# Tuning a minibinder against a pithovirus Atg8 protein

A phenylalanine projects from a helix of the target, the ubiquitin-like autophagy protein Atg8 from pithoviruses, and meets aromatic side chains of an 81-residue helical minibinder. All structures and binding effects described here are computed rather than measured, and they may be mistaken.

Target sequence: MQNRVSDIQEVISKHPDKVPVILIDRLGIMKSTRYITPRDQHVSEFLFHIRKRTVLRENEALFLFVGNTIPLTSQTMGSLYDKYKGVDLMLTMRVEKENSFGYHE

Starting binder: MKLTEQQIFTIAVDQFQWLEYLAEQRGVDARKLLRSNPMFRRYVRELARRKGLSEEEILRLIRREYRKTYRSFRRRFLRRQ

Folding the sequences together gives this model.
Amino acid sequence: MQNRVSDIQEVISKHPDKVPVILIDRLGIMKSTRYITPRDQHVSEFLFHIRKRTVLRENEALFLFVGNTIPLTSQTMGSLYDKYKGVDLMLTMRVEKENSFGYHE
Amino acid sequence: MKLTEQQIFTIAVDQFQWLEYLAEQRGVDARKLLRSNPMFRRYVRELARRKGLSEEEILRLIRREYRKTYRSFRRRFLRRQ
């Protein structure tokens, strides 16, 4: 635990314009769950980025939880990090897949 | 899964952004993709019902939200001019 926090502090120190993110991926659909992303990147852009790295059906979408909320698309990853980072110095987000009934099933 | 109005709106805006991206990559009119995507149509209809607005008004709200990040998104992910 201490060694991991120290490693994250070093990364933050070397990249002050970025924030570390960890995804909880209970569905196992992500190739990677650890990211370092620009502070000024919007949530919508981060979600778009990870969506490109997944294979989604036409009637599926992804969304992200931070704590008990879904962040607004125009919020920045930096503002979310500053508000929600944990004791591990990571912004933890949970990935959910929405699969709605549609014309393609 | 029960979805709140905020969740539906967020998903709709993200799907709008994705469909705009696909339209750009395919060289097609984004309006065609928006009309044919069943999830997007369903969420627009549900937002219209919950807010007591027309689907046209909902689309206007979605586009307005998308515009807040459009310049950055275009720079990062859409084809260069």

That phenylalanine is target F48, and its binder partners are W18 and Y21 on helix 1 and F73 and F77 on helix 4. Binder helix 3 lies near target N59 and E98. Each step mutates the parent sequence, meaning the best binder so far, and mutations are carried forward only where stated.

Step 1. T10I/P38R is predicted to be tolerated, with no clear gain. On helix 1, isoleucine keeps threonine's contact with target I70 and also reaches target L72. Neither proline nor arginine at position 38, on helix 3, engages the target consistently.

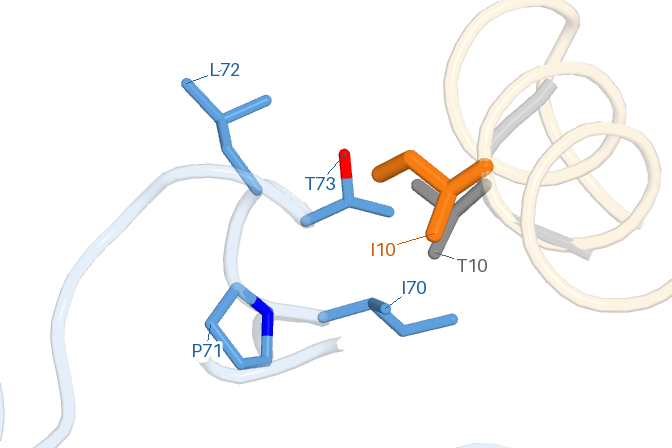
Binder T10I, with the old side chain gray, the new one orange, and target I70, P71, L72 and T73 blue. Dashes in these pictures mark polar contacts in a single prediction; a bond that most other predictions lack is treated as absent in the text.

Step 2. With L3V/Y21L, predicted affinity falls sharply. These helix 1 positions originally rest against target E98 and F48, respectively, but the mutant cannot be placed reliably. Losing the ring beside target F48 is a plausible cause, though either mutation could be responsible.

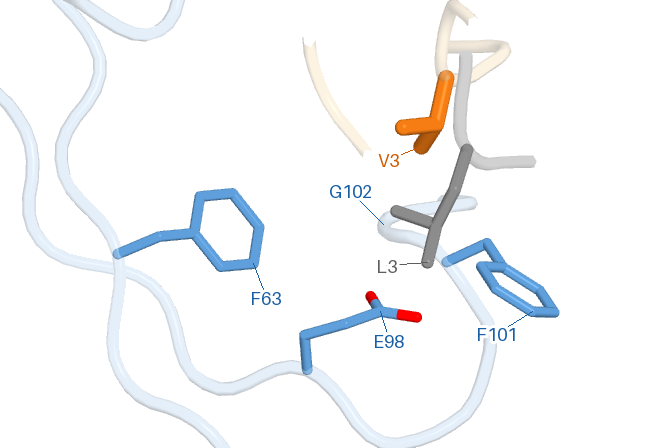
Binder L3V with target F63, E98, F101 and G102.

Step 3. L3R/W18Y comes out behind in the prediction. Arginine turns leucine's contact with target E98 into a salt bridge and reaches target F63 and H104. Tyrosine still meets target F48 and R51 but, unlike tryptophan, misses K52. The smaller ring may cost more than the arginine supplies.

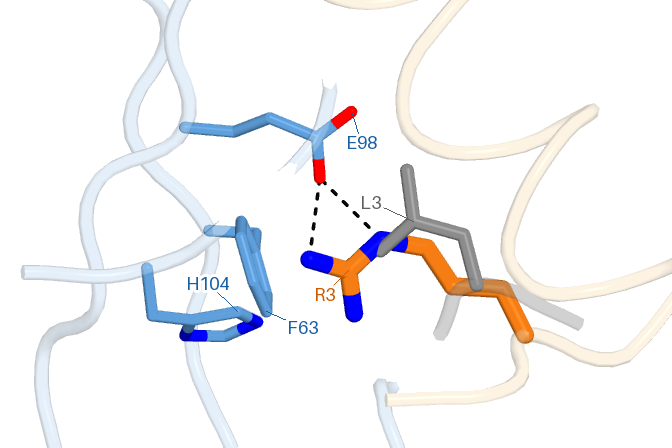
Binder L3R with target F63, E98 and H104.

Step 4. Q17M is disfavored by the calculation. The helix 1 glutamine hydrogen-bonds to the backbone of target S44, whereas methionine only lies against that residue. An exposed backbone group probably needs a polar partner here.

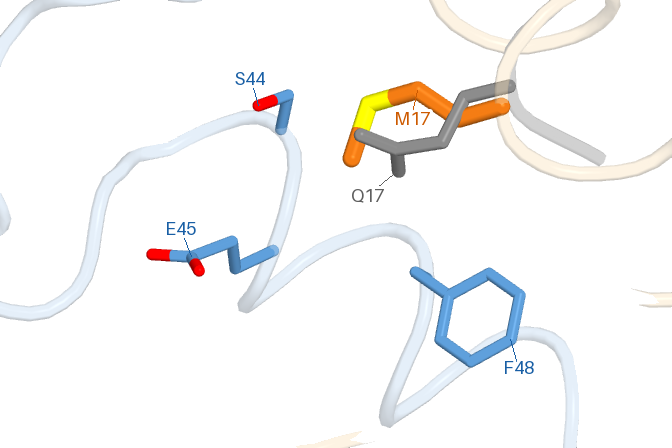
Binder Q17M with target S44, E45 and F48.

Step 5. W18N/S72K is expected to be a far weaker binder. In the parent sequence, tryptophan spans target F48, R51 and K52, while the helix 4 serine hydrogen-bonds to target E45. The mutant has no dependable modelled position, so its contacts cannot be read, but asparagine offers much less packing surface than tryptophan.

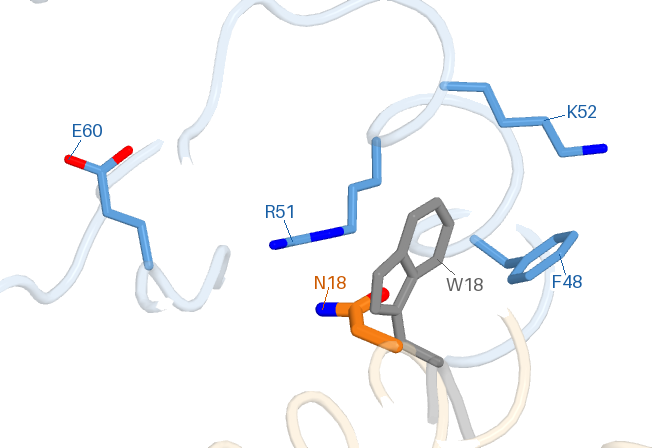
Binder W18N with target F48, R51, K52 and E60.

Step 6. V13Q lowers predicted affinity. On helix 1, glutamine keeps valine's contact with target T73 and adds a hydrogen bond to it. However, the bonds from binder E65 to target T73 and binder Q15 to target R51 disappear, suggesting that a new polar contact can displace existing ones.

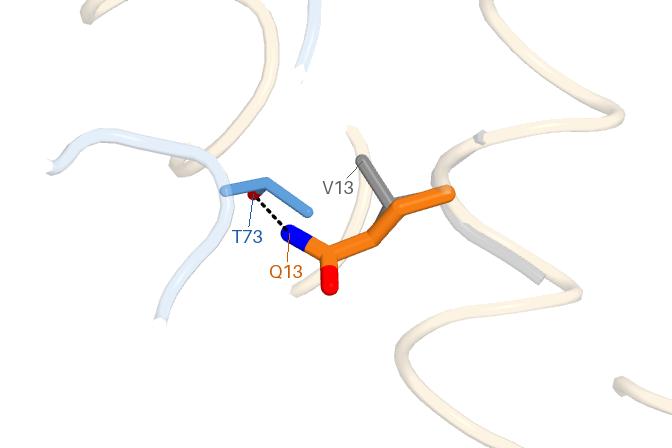
Binder V13Q with target T73.

Step 7. R42F is predicted to be damaging. The helix 3 arginine lies against target F101, but phenylalanine only grazes target S100, and binder L3 and I11 lose touch with target E98. A rigid ring may be unable to follow arginine's flexible path.

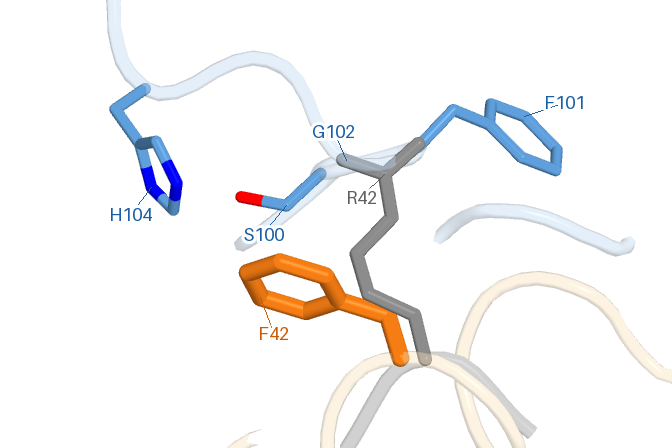
Binder R42F with target S100, F101, G102 and H104.

Step 8. F73I comes out far behind in the prediction. The helix 4 phenylalanine sits against target E45 and F48, and its backbone hydrogen-bonds to that glutamate. With isoleucine, no convincing complex emerges. This single mutation suggests that hydrophobicity is insufficient without suitable reach and shape.

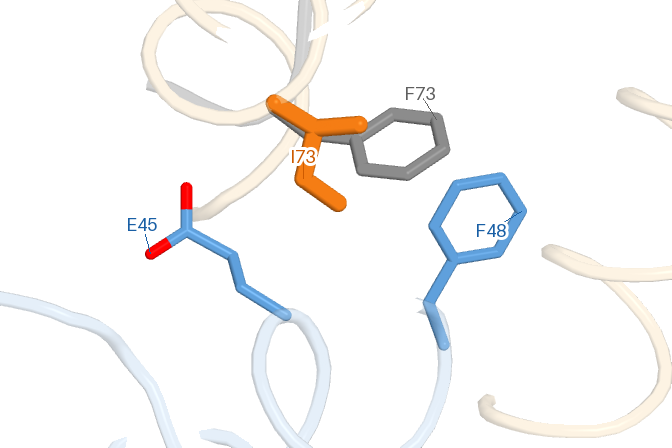
Binder F73I with target E45 and F48.

Step 9. Q15H/M39L is favored by the calculation and becomes the parent sequence. On helix 1, histidine gives up glutamine's hydrogen bond to target R51 for glancing contacts. On helix 3, leucine keeps methionine's contacts with target N59 and E60, trades target A61 for E98, and bonds to N59 through its backbone. Binder L22 and N37 also reach target E58. The pair may seat the binder better along this loop, but neither mutation can be credited alone.

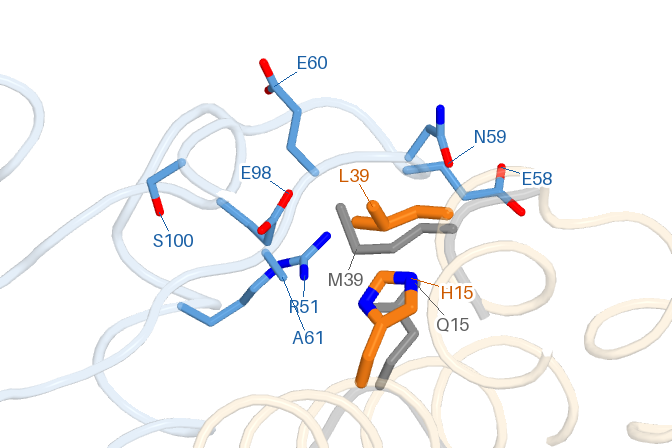
Binder Q15H/M39L with target R51, E58, N59, E60, A61, E98 and S100.

Step 10. With Q7K/D14L, predicted affinity rises, and both helix 1 mutations are kept. Lysine adds target F63 to glutamine's contact with target I70. Aspartate touches only target L47, whereas leucine also meets target S44 and T73. Removing a charge from beside a hydrophobic residue plausibly helps, although the lysine may contribute too.

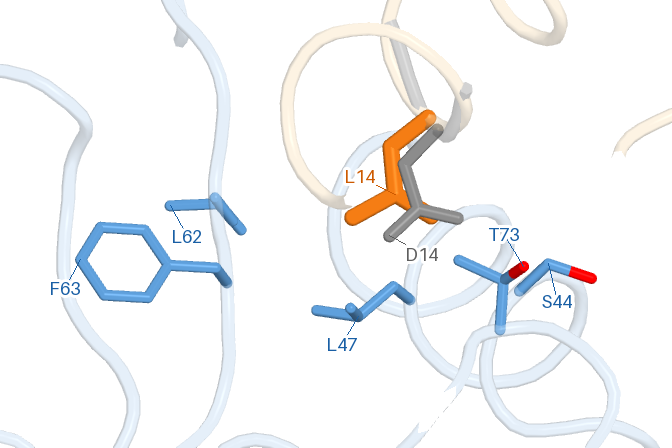
Binder D14L with target S44, L47, L62, F63 and T73.

Step 11. F77Q is expected to be a weaker binder. The helix 4 ring covers target E45 and F48, while glutamine finds no lasting partner. The lost packing is the likely cost.

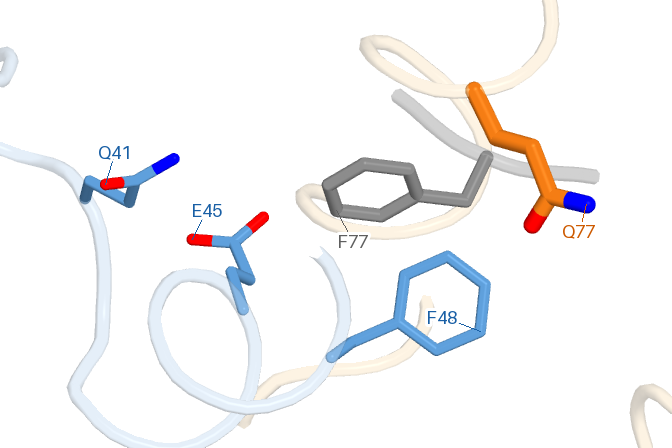
Binder F77Q with target Q41, E45 and F48.

Step 12. K7R/F73G is strongly disfavored by the calculation. Arginine retains target I70 but loses target F63. Glycine preserves the backbone hydrogen bond to target E45, yet has no side chain to cover that residue or target F48. Given step 8, the missing ring is probably the larger problem.

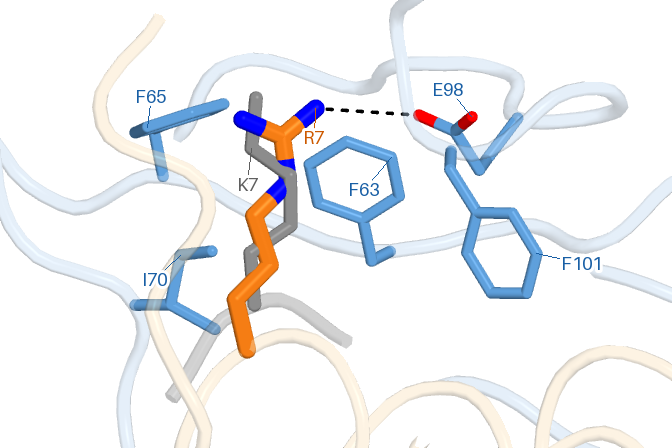
Binder K7R with target F63, F65, I70, E98 and F101.

Step 13. W18K/K68L is predicted to be severely damaging. On helix 4, leucine touches target S74 just as lysine does. At position 18, tryptophan's broad packing gives way to a positive charge close to target R51, so repulsion may compound the loss of surface.

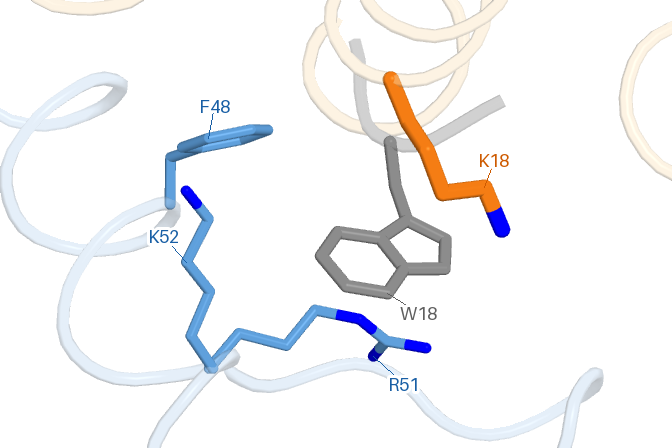
Binder W18K with target F48, R51 and K52.

Step 14. T10I, now alone, leaves predicted affinity about level. Isoleucine again adds target L72 to the contact with target I70, while binder L3 slips off I70. An extra contact need not bring a net benefit.

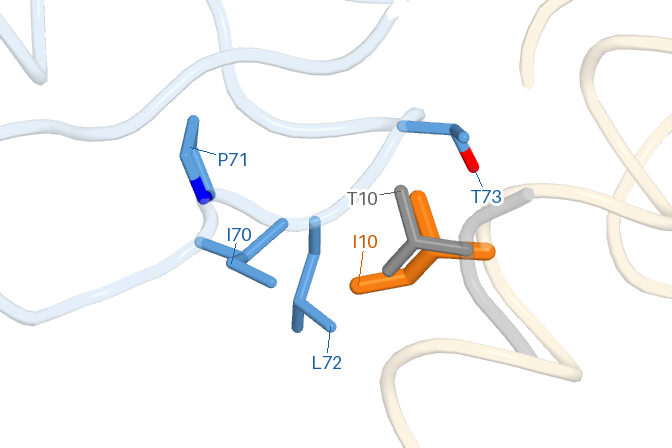
Binder T10I with target I70, P71, L72 and T73.

Step 15. Y43L is predicted to be advantageous and joins the parent sequence. The helix 3 tyrosine hydrogen-bonds to target E98 and touches target F101, whereas leucine has no persistent target contact, so its own contacts do not explain the gain. The smaller residue may let its neighbors settle: binder L39 and R42 now reach target N99, and binder N37 bonds to the backbone of target E58.

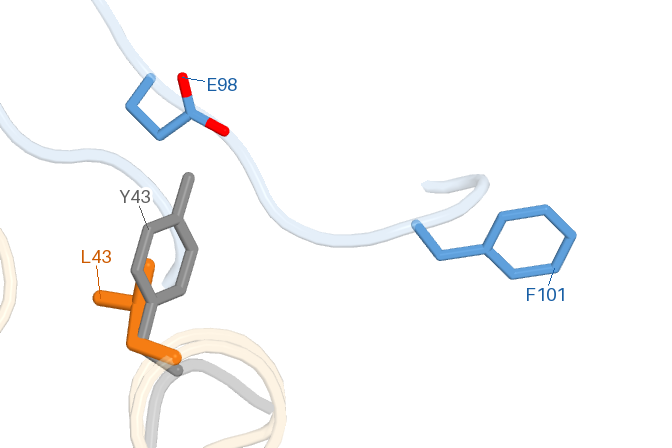
Binder Y43L with target E98 and F101.

Step 16. With L39R/R80E, predicted affinity falls steeply. Loop position 80 has no stable target partner before or after. Binder L39 nestles among target N59, E60, N99 and S100, of which arginine keeps only N59, and nearby bonds to target E58 and E98 vanish. A long, charged side chain seems to fit poorly here.

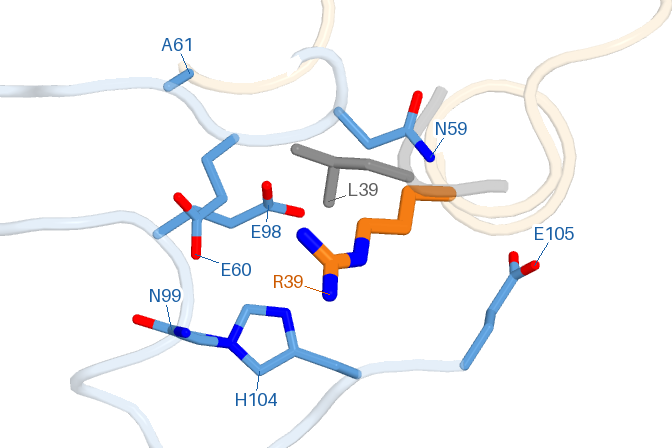
Binder L39R with target N59, E60, A61, E98, N99, H104 and E105.

Step 17. L22N/F73M comes out behind in the prediction. Asparagine on helix 1 loses leucine's contact with target E58, while methionine keeps phenylalanine's partners, target E45 and F48. The cost could come from the lost leucine, from replacing a flat ring with a flexible chain, or from both.

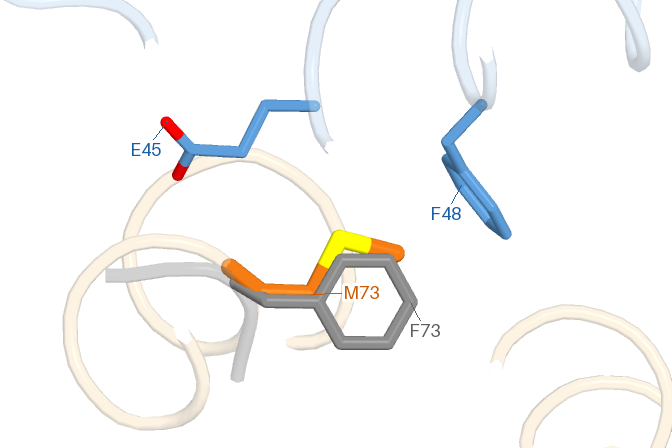
Binder F73M with target E45 and F48.

Step 18. K7W is disfavored by the calculation. In the current parent sequence, lysine lies along target F63 and I70 and forms a salt bridge with target E98, whereas tryptophan retains only I70. The site appears to suit a slender chain with a charged tip.

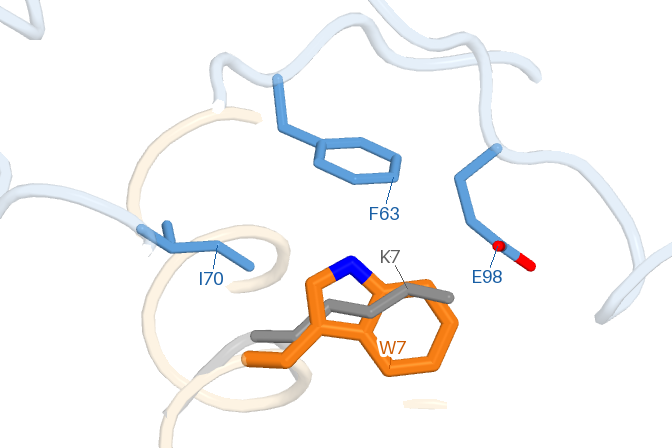
Binder K7W with target F63, I70 and E98.

Step 19. L14N/P38R comes out about even in the prediction and is not kept. Asparagine holds target S44 and L47 but loses leucine's contacts with target F63 and T73. Where proline brushes target S100, arginine makes a backbone hydrogen bond to target N59. The effects may cancel, or position 14 may mainly need to be uncharged.

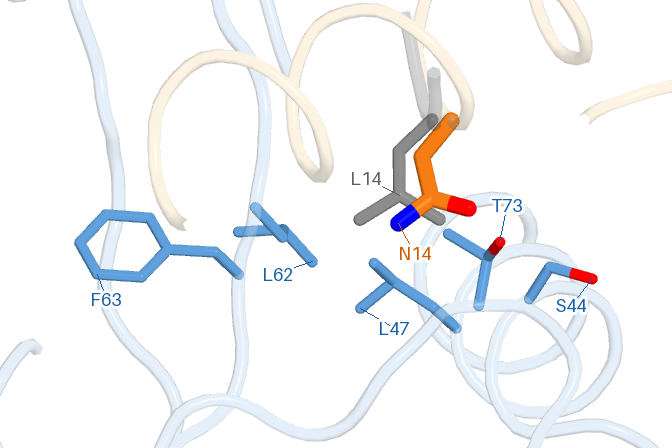
Binder L14N with target S44, L47, L62, F63 and T73.

The best design overall carries Q7K/D14L/Q15H/M39L/Y43L. It is expected to be a much stronger binder than the starting design, and its interface is modelled with confidence.

Final binder: MKLTEQKIFTIAVLHFQWLEYLAEQRGVDARKLLRSNPLFRRLVRELARRKGLSEEEILRLIRREYRKTYRSFRRRFLRRQ

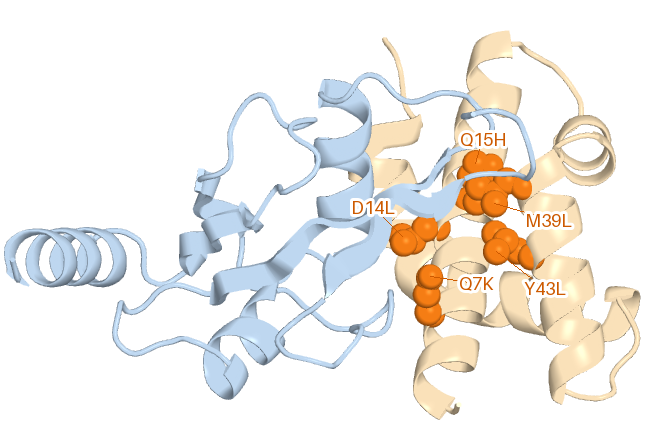
The final complex, with the target pale blue, the binder pale orange and side chains that differ from the start as orange spheres.

Against this target, the predictions favor aromatic cover around target F48. The evidence is most direct for binder F73 and F77, while W18 and Y21 are implicated through paired mutations. Nearby, they favor a hydrogen-bonding glutamine at binder position 17 for the backbone of target S44, a compact valine at 13, and probably an uncharged residue at 14 against target L47.

Elsewhere, the favored design uses binder K7 to link target F63, I70 and E98, and binder H15, L22 and L39 to meet target E58 through E60. On helix 3, it keeps R42 for target E98 and N99 and has leucine in place of tyrosine at 43. The predictions argue against shrinking the aromatic cluster, placing positive charge beside target R51 or at binder position 39, and putting bulky rings at binder positions 7 and 42.